The target is the type 1 pili tip component.

Target sequence: MRITQLLAEWEAQASDAVTLKEYLLRLPLYDAARVSALVEMFPGRTEQQIITELLTVALDELGEAMPYIQGTKVIGEDECGDPIYEDVGLTPRYGALTQKYLASYSKELKGNS

Starting binder sequence: SIKRELIEVIEELLDLLEERLSKPESKHAFYYRMVEAILERFLEALKNGESDKEQYKEVRNRMRQLLFDMKEDGTDPEVIKLMKKLIRLLRKME

Predicted starting complex, target first:
Amino acid sequence: MRITQLLAEWEAQASDAVTLKEYLLRLPLYDAARVSALVEMFPGRTEQQIITELLTVALDELGEAMPYIQGTKVIGEDECGDPIYEDVGLTPRYGALTQKYLASYSKELKGNS
Amino acid sequence: SIKRELIEVIEELLDLLEERLSKPESKHAFYYRMVEAILERFLEALKNGESDKEQYKEVRNRMRQLLFDMKEDGTDPEVIKLMKKLIRLLRKME
Repeated sequence: MRITQLLAEWEAQASDAVTLKEYLLRLPLYDAARVSALVEMFPGRTEQQIITELLTVALDELGEAMPYIQGTKVIGEDECGDPIYEDVGLTPRYGALTQKYLASYSKELKGNS
Repeated sequence: SIKRELIEVIEELLDLLEERLSKPESKHAFYYRMVEAILERFLEALKNGESDKEQYKEVRNRMRQLLFDMKEDGTDPEVIKLMKKLIRLLRKME
């Protein structure tokens, strides 16, 4: 590996890792106690790492928990010709809003890098 | 067996998605993370012998919708190929 390749990896990772937006949080007492316990149990991770890693897992599980709810409107067909029905659950709106904010935050990172 | 083929396809797809998600600005990140989360839970159920026909139907429906949405937004042909194979195997299991 050449130094220029390593430098590019560091720049890509730093520019894409976190938002410029900061989150100031006051946690519920029980949650704060559990986070503080984990920081003491796992000193190789910072409090921020523990909170952000737990949040990522929770958001992934939240998305998995959103059921497909078959609507009545046909929106297309699959490759076998079977109809694909509109999902009238939460996923389509959640996905659209997630993509909107991901695009916005990504643009901010490239503008400030 | 179909179940073994299903497990192998899921594991291959999860490996591919992890590689694609190493780029945090991917416009497909929502779809890839959603597929990953669904399949990780499903794979656990398959390996533990805790899966049933209702779960196969649900997973197939969710994969079909996610695949349709990804194709509309532009596509990664390797991800699409594996998702199509997964959907076909799920159809055989339900």

Every structure and binding outcome described here is a computational prediction rather than a measurement.

The first trial makes Arg33Tyr in the starting design, our initial template. Arg33, in binder helix 2, forms a salt bridge with target Asp60. For this variant, we'd expect weaker binding than the template's. Tyrosine finds no stable partner, probably because it lacks the charge that attracts the aspartate.

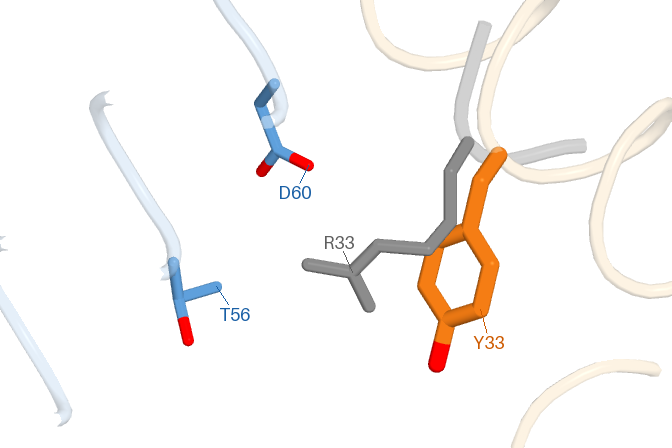
Arg33Tyr near target Thr56 and Asp60, with the old side chain gray, the new one orange and target residues blue. Each close-up shows one of several predicted models, with close polar atoms joined by dashes; a bond that most other predictions lack is treated as absent in the text.

Arg62Asn changes a helix 3 residue that hydrogen-bonds to the target backbone at Gly63, Glu64 and Met66. The predicted outcome for target engagement is a large loss. No reliable bound arrangement emerges, suggesting that short, neutral asparagine cannot serve these backbone groups as arginine does.

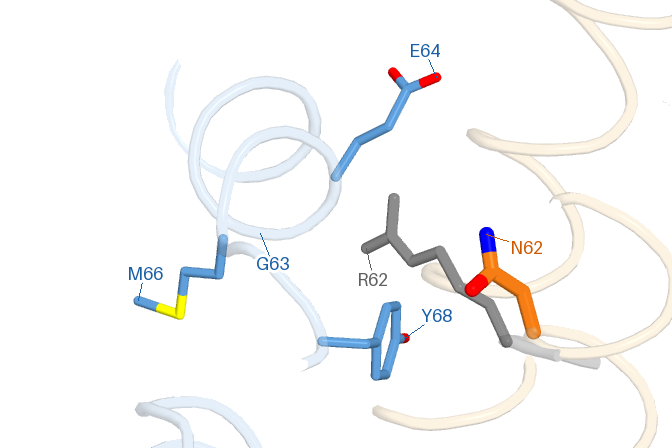
Arg62Asn with target Gly63, Glu64, Met66 and Tyr68.

Gln65Val/Arg88Tyr alters a helix 3 glutamine lying against target Tyr68 and Asp87, and a helix 4 arginine paired with target Glu79. If both mutations are made, the binder is predicted to bind better. Val65 keeps the Tyr68 contact, Tyr88 has no steady partner, and binder Arg62 gains a salt bridge to target Glu64. Nonpolar valine may suit the aromatic ring, though neither mutation is tested alone. This becomes the template.

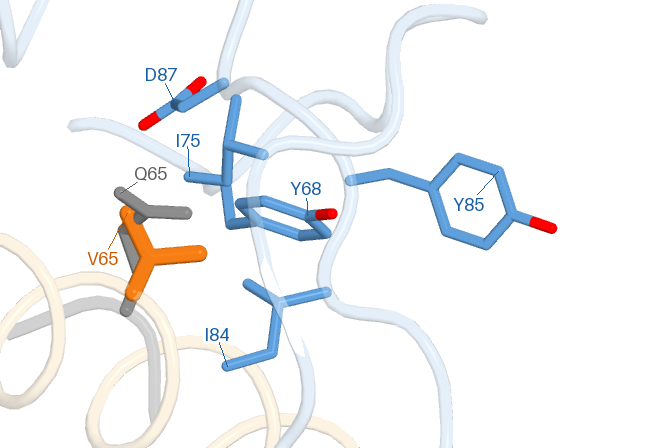
Gln65Val with target Tyr68, Ile75, Ile84, Tyr85 and Asp87.

In Ala37Arg/Asn61Val, the alanine rests against target Asp60 and Glu64, and the asparagine against target Tyr68. We'd expect this variant to bind more weakly than the template. Both replacements keep those contacts, and Arg37 adds a salt bridge to target Glu61. However, binder Arg60 and Arg62 lose theirs to target Asp78 and Glu64, which may outweigh the gain.

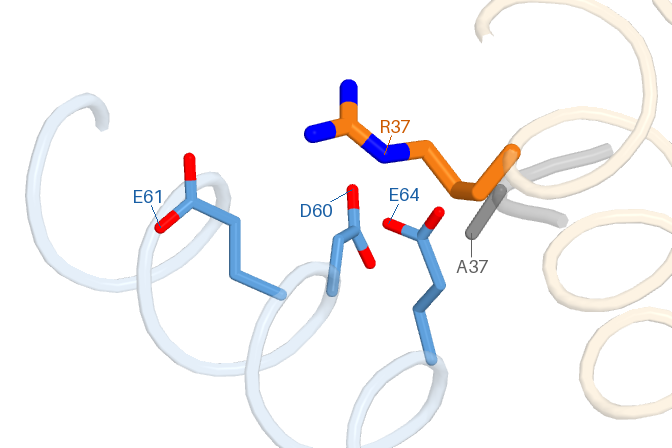
Ala37Arg with target Asp60, Glu61 and Glu64.

Arg62Gln/Arg91Tyr replaces the backbone-binding arginine and a helix 4 arginine that touches target Cys80 and pairs with Asp82. The modelled effect on engagement is a large loss. The binder cannot be placed with confidence, and losing the long, charged side chain at 62 could be explanation enough.

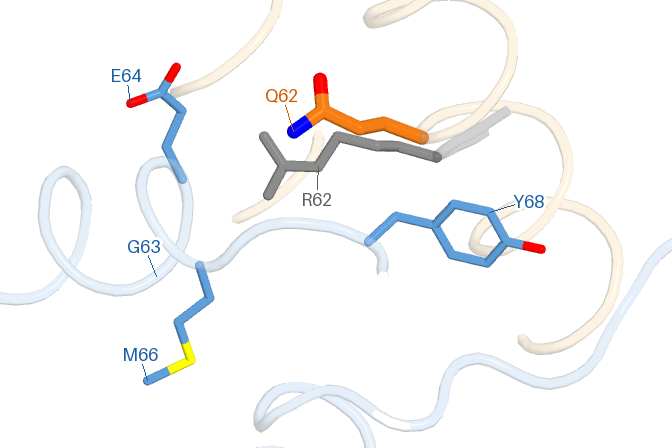
Arg62Gln with target Gly63, Glu64, Met66 and Tyr68.

Arg62Thr/Arg64Ile removes the same backbone-binding residue along with binder Arg64, which pairs with target Asp78 and hydrogen-bonds to the Pro83 backbone. With these mutations, the binder is predicted to bind far worse. No dependable complex results, plausibly because two polar anchors go at once.

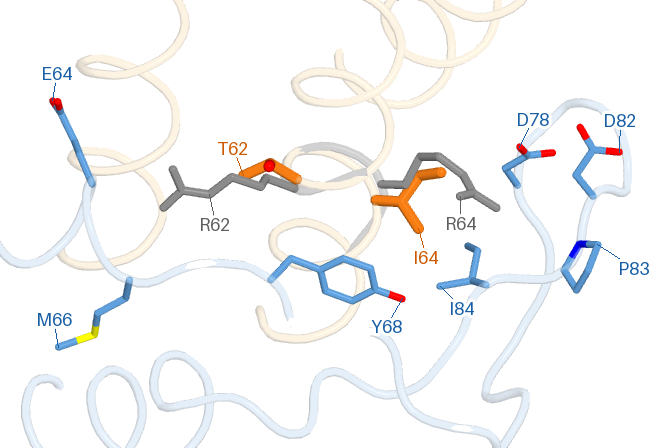
Arg62Thr/Arg64Ile with target Glu64, Met66, Asp78 and Pro83.

Arg33Gln returns to the salt bridge with target Asp60. For this variant, we'd expect binding to be weaker than the template's. Glutamine still touches and hydrogen-bonds to the aspartate, so the charge itself appears to matter.

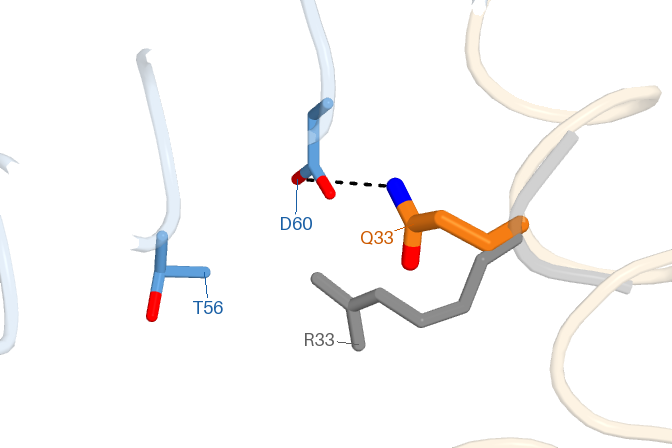
Arg33Gln with target Thr56 and Asp60.

Ser26Trp enlarges a helix 2 residue that lies against target Leu102. The predicted outcome is essentially no change in engagement. Tryptophan reaches target Ala17 as well as Leu102, but the extra contact brings no evident benefit, and the template keeps serine.

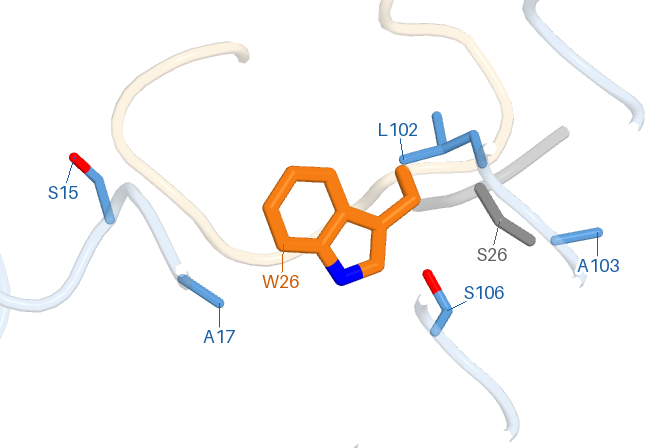
Ser26Trp with target Ala17, Leu102 and Ser106.

Asn61Thr changes a helix 3 neighbor of target Tyr68. If it is made, the binder should bind about equally well, according to the prediction. Threonine preserves the contact, suggesting that the amide is dispensable. The template is unchanged.

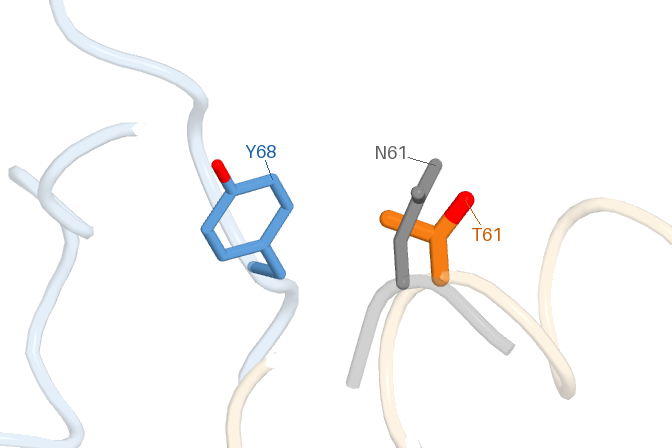
Asn61Thr with target Tyr68.

Arg41Lys/Arg91Gln alters the binder's salt bridges to target Glu64 and Asp82, respectively. We'd expect binding on par with the template's. Lys41 maintains its bridge, while Gln91 loses its own and only grazes target Cys80. The Asp82 pairing therefore seems expendable, but neither mutation is carried forward.

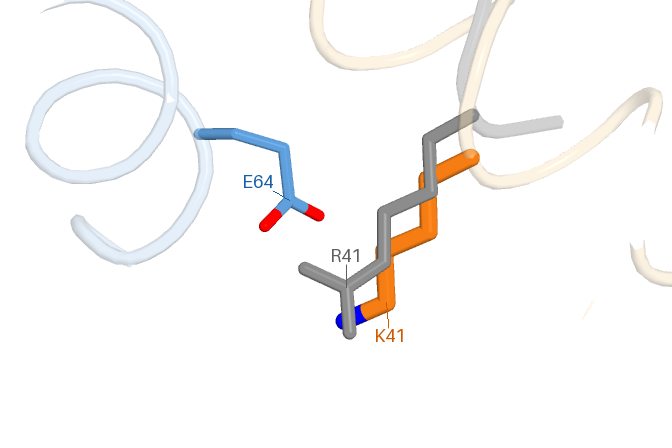
Arg41Lys with target Glu64.

Ala37Gln/Arg62Phe changes the alanine beside target Asp60 and Glu64 and the arginine that holds the nearby backbone. The computed outcome for engagement is a large loss. The binding geometry is left uncertain. Phenylalanine's ring cannot donate the hydrogen bonds that Arg62 makes, a likely cause, although Gln37 may contribute.

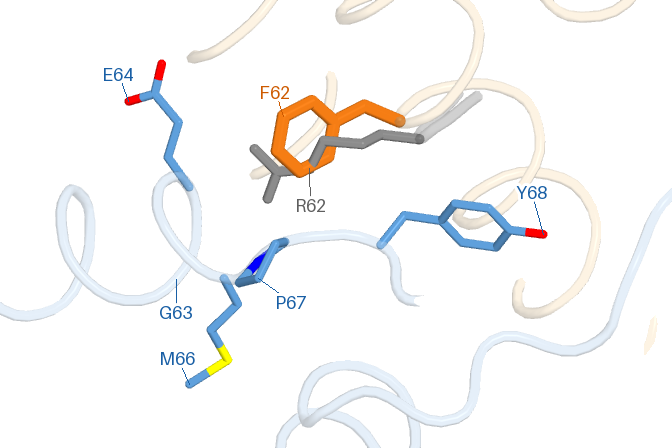
Arg62Phe with target Gly63, Glu64, Met66, Pro67 and Tyr68.

Pro24Gly affects a binder loop residue with no consistent target contact. With this mutation, the binder is predicted to bind about as well as before. Glycine makes no lasting contact either, and the added flexibility seems to matter little. Proline stays.

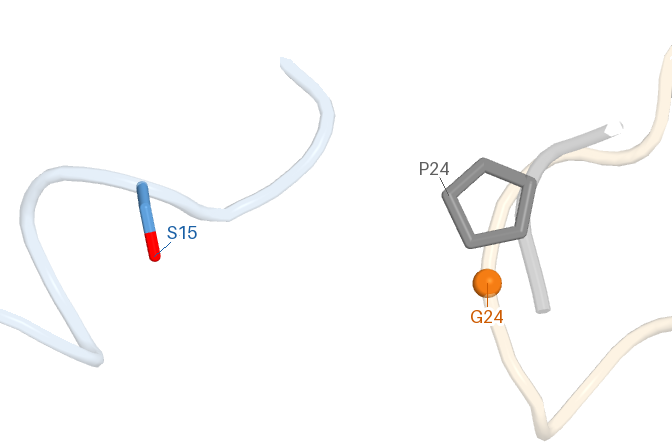
Pro24Gly near target Ser15.

In Phe30Asn/Lys84Gln, the helix 2 phenylalanine lies across target Thr91, Tyr94, Gly95 and Thr98, and the helix 4 lysine pairs with target Glu79. We'd expect this variant to bind far more weakly than the template. Asn30 hydrogen-bonds to the Gly95 backbone and touches Thr98 and Gln99, while Gln84 hydrogen-bonds to Glu79. Binder Arg33 also loses its salt bridge. The new hydrogen bonds are probably poor compensation for the lost aromatic surface and charge pairs.

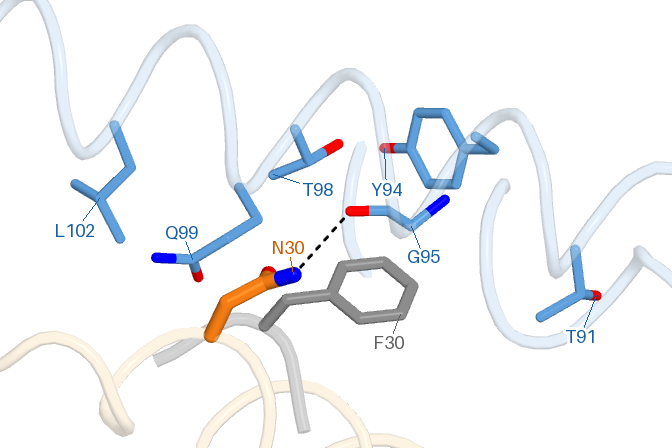
Phe30Asn with target Thr91, Tyr94, Gly95, Thr98 and Gln99.

Asn61Ile/Phe68Leu changes the neighbor of target Tyr68 and a helix 3 phenylalanine resting on target Ile75 and Ile84. The predicted effect on engagement is a loss. Both new residues retain those partners, so their own contacts do not explain it. Elsewhere, binder Arg60 loses its bridge to target Asp78, which may play a part.

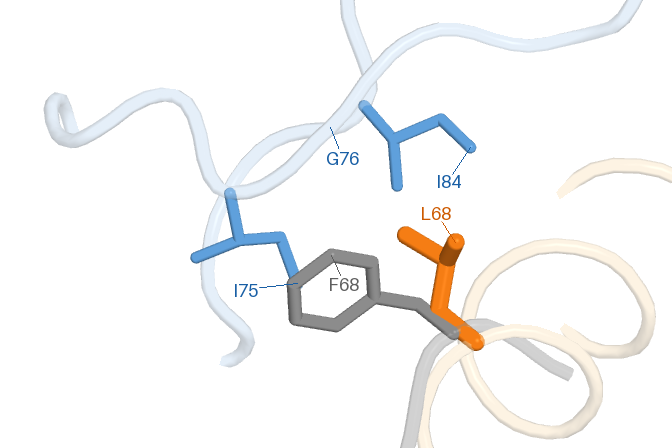
Phe68Leu with target Ile75, Gly76 and Ile84.

Arg33Gln/Asn61His alters the binder's contacts with target Asp60 and Tyr68. If both mutations are made, the binder is predicted to bind worse. Gln33 only brushes Asp60, His61 has no stable partner, and the bridge from binder Arg60 to target Asp78 disappears. Arg33Gln is unfavorable alone, so histidine's share is unclear.

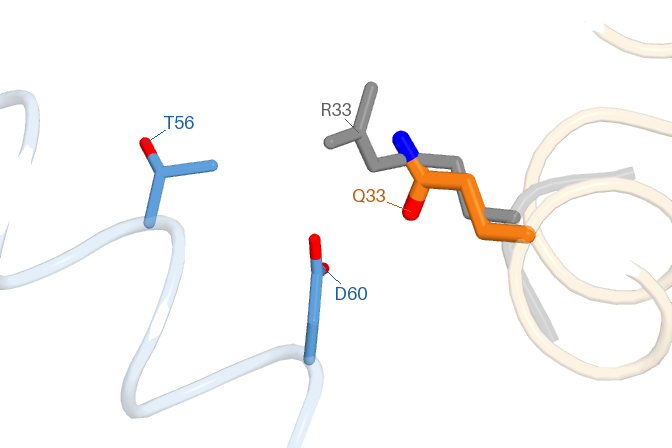
Arg33Gln with target Thr56 and Asp60.

Tyr31Trp/Arg62Tyr replaces a helix 2 tyrosine that just reaches target Gln99, together with the backbone-binding arginine. For this variant, we'd expect binding far weaker than the template's. No convincing complex is found. A rigid, neutral ring at 62 probably cannot stand in for arginine, and the effect of Trp31 remains unknown.

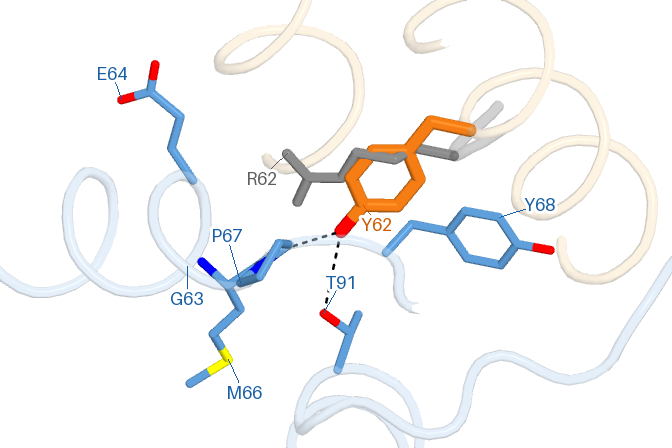
Arg62Tyr with target Gly63, Glu64, Met66, Tyr68 and Thr91.

Ala29Val enlarges a helix 2 residue in marginal contact with target Leu102. The modelled outcome for engagement is an improvement. Valine's contact is still marginal, though binder Arg64 gains a hydrogen bond to the target's Asp82 backbone. The local contacts offer no clear explanation. This variant becomes the template.

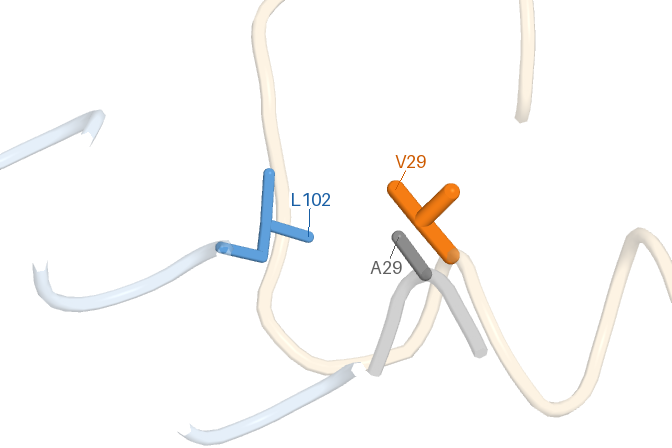
Ala29Val with target Leu102.

Ser26Leu/Arg62Lys changes a serine that now only skims target Leu102 and the arginine bonded to the target backbone at Gly63, Glu64 and Met66. With both mutations, the binder is predicted to bind better. Leu26 settles against Leu102, while Lys62 keeps the Glu64 and Met66 hydrogen bonds and touches target Pro67. Unlike the other replacements at 62, lysine is long, flexible and positive, which likely preserves the anchor. The gain cannot be assigned to either mutation, and both join the template.

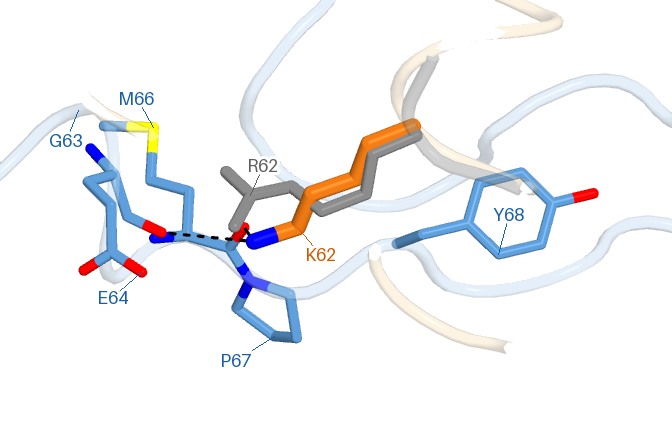
Arg62Lys with target Gly63, Glu64, Met66, Pro67 and Tyr68.

Pro24Gly/Glu58Phe combines the loop position, still without a steady partner, with a helix 3 glutamate that hydrogen-bonds to the backbone of target Tyr68. We'd expect this variant to bind far more weakly than the template. Phe58 trades that bond for contact with target Pro67, and binder Lys62 shifts its contacts, losing the Glu64 backbone. Pro24Gly was neutral on an earlier template, so disruption by Phe58 is the likelier cause.

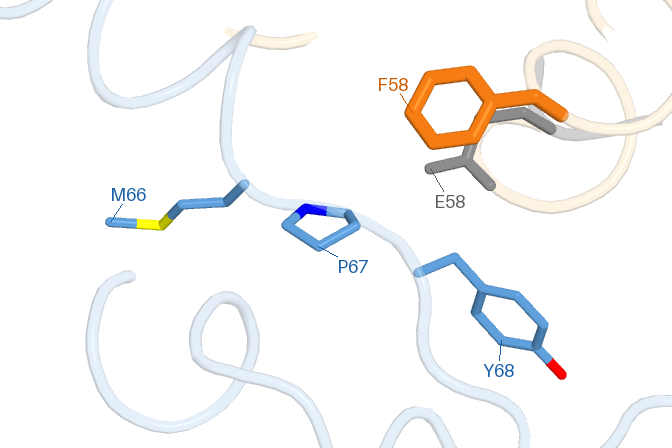
Glu58Phe with target Met66, Pro67 and Tyr68.

The best design carries Ser26Leu/Ala29Val/Arg62Lys/Gln65Val/Arg88Tyr. It is predicted to bind far better than the starting design, with a confidently modelled interface.

Final binder sequence: SIKRELIEVIEELLDLLEERLSKPELKHVFYYRMVEAILERFLEALKNGESDKEQYKEVRNKMRVLLFDMKEDGTDPEVIKLMKKLIYLLRKME

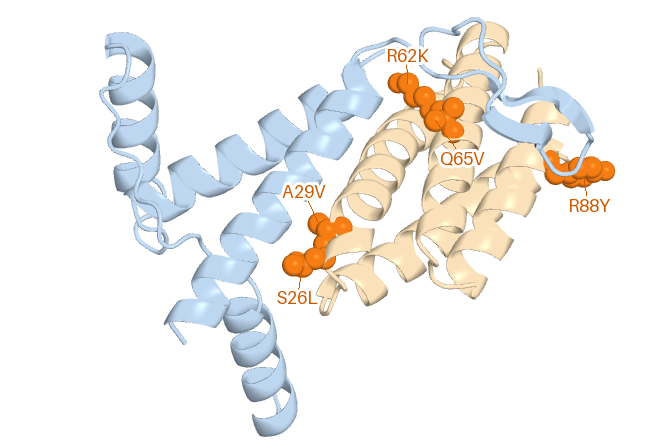
The final complex, with the target pale blue, the binder pale orange and side chains that differ from the start as orange spheres.

For this target, the predictions favor above all a long, positive side chain at binder position 62, arginine or lysine, hydrogen-bonded to the target backbone around Glu64 and Met66. They also favor Arg33 opposite target Asp60. The best design faces the target's other acidic residues with positive charges too: position 41 at Glu64, 60 and 64 at Asp78, and 84 at Glu79. The salt bridges from binder positions 88 and 91 appear less important.

The favored nonpolar contacts place binder Phe30 along the target helix from Tyr94 to Gln99, Leu26 and Val29 beside target Leu102, Val65 against target Tyr68, and Phe68 against target Ile75. Binder position 61 accepts a small polar residue, asparagine or threonine, and 58 seems best left as glutamate. Of these, only the choices at 29 and 61 rest on single mutations.

The predictions argue against short or aromatic residues at 62, neutral ones at 33 and, less certainly, a small polar residue at 30 or a bulky ring at 58. An added contact is worth little if it unsettles these anchors.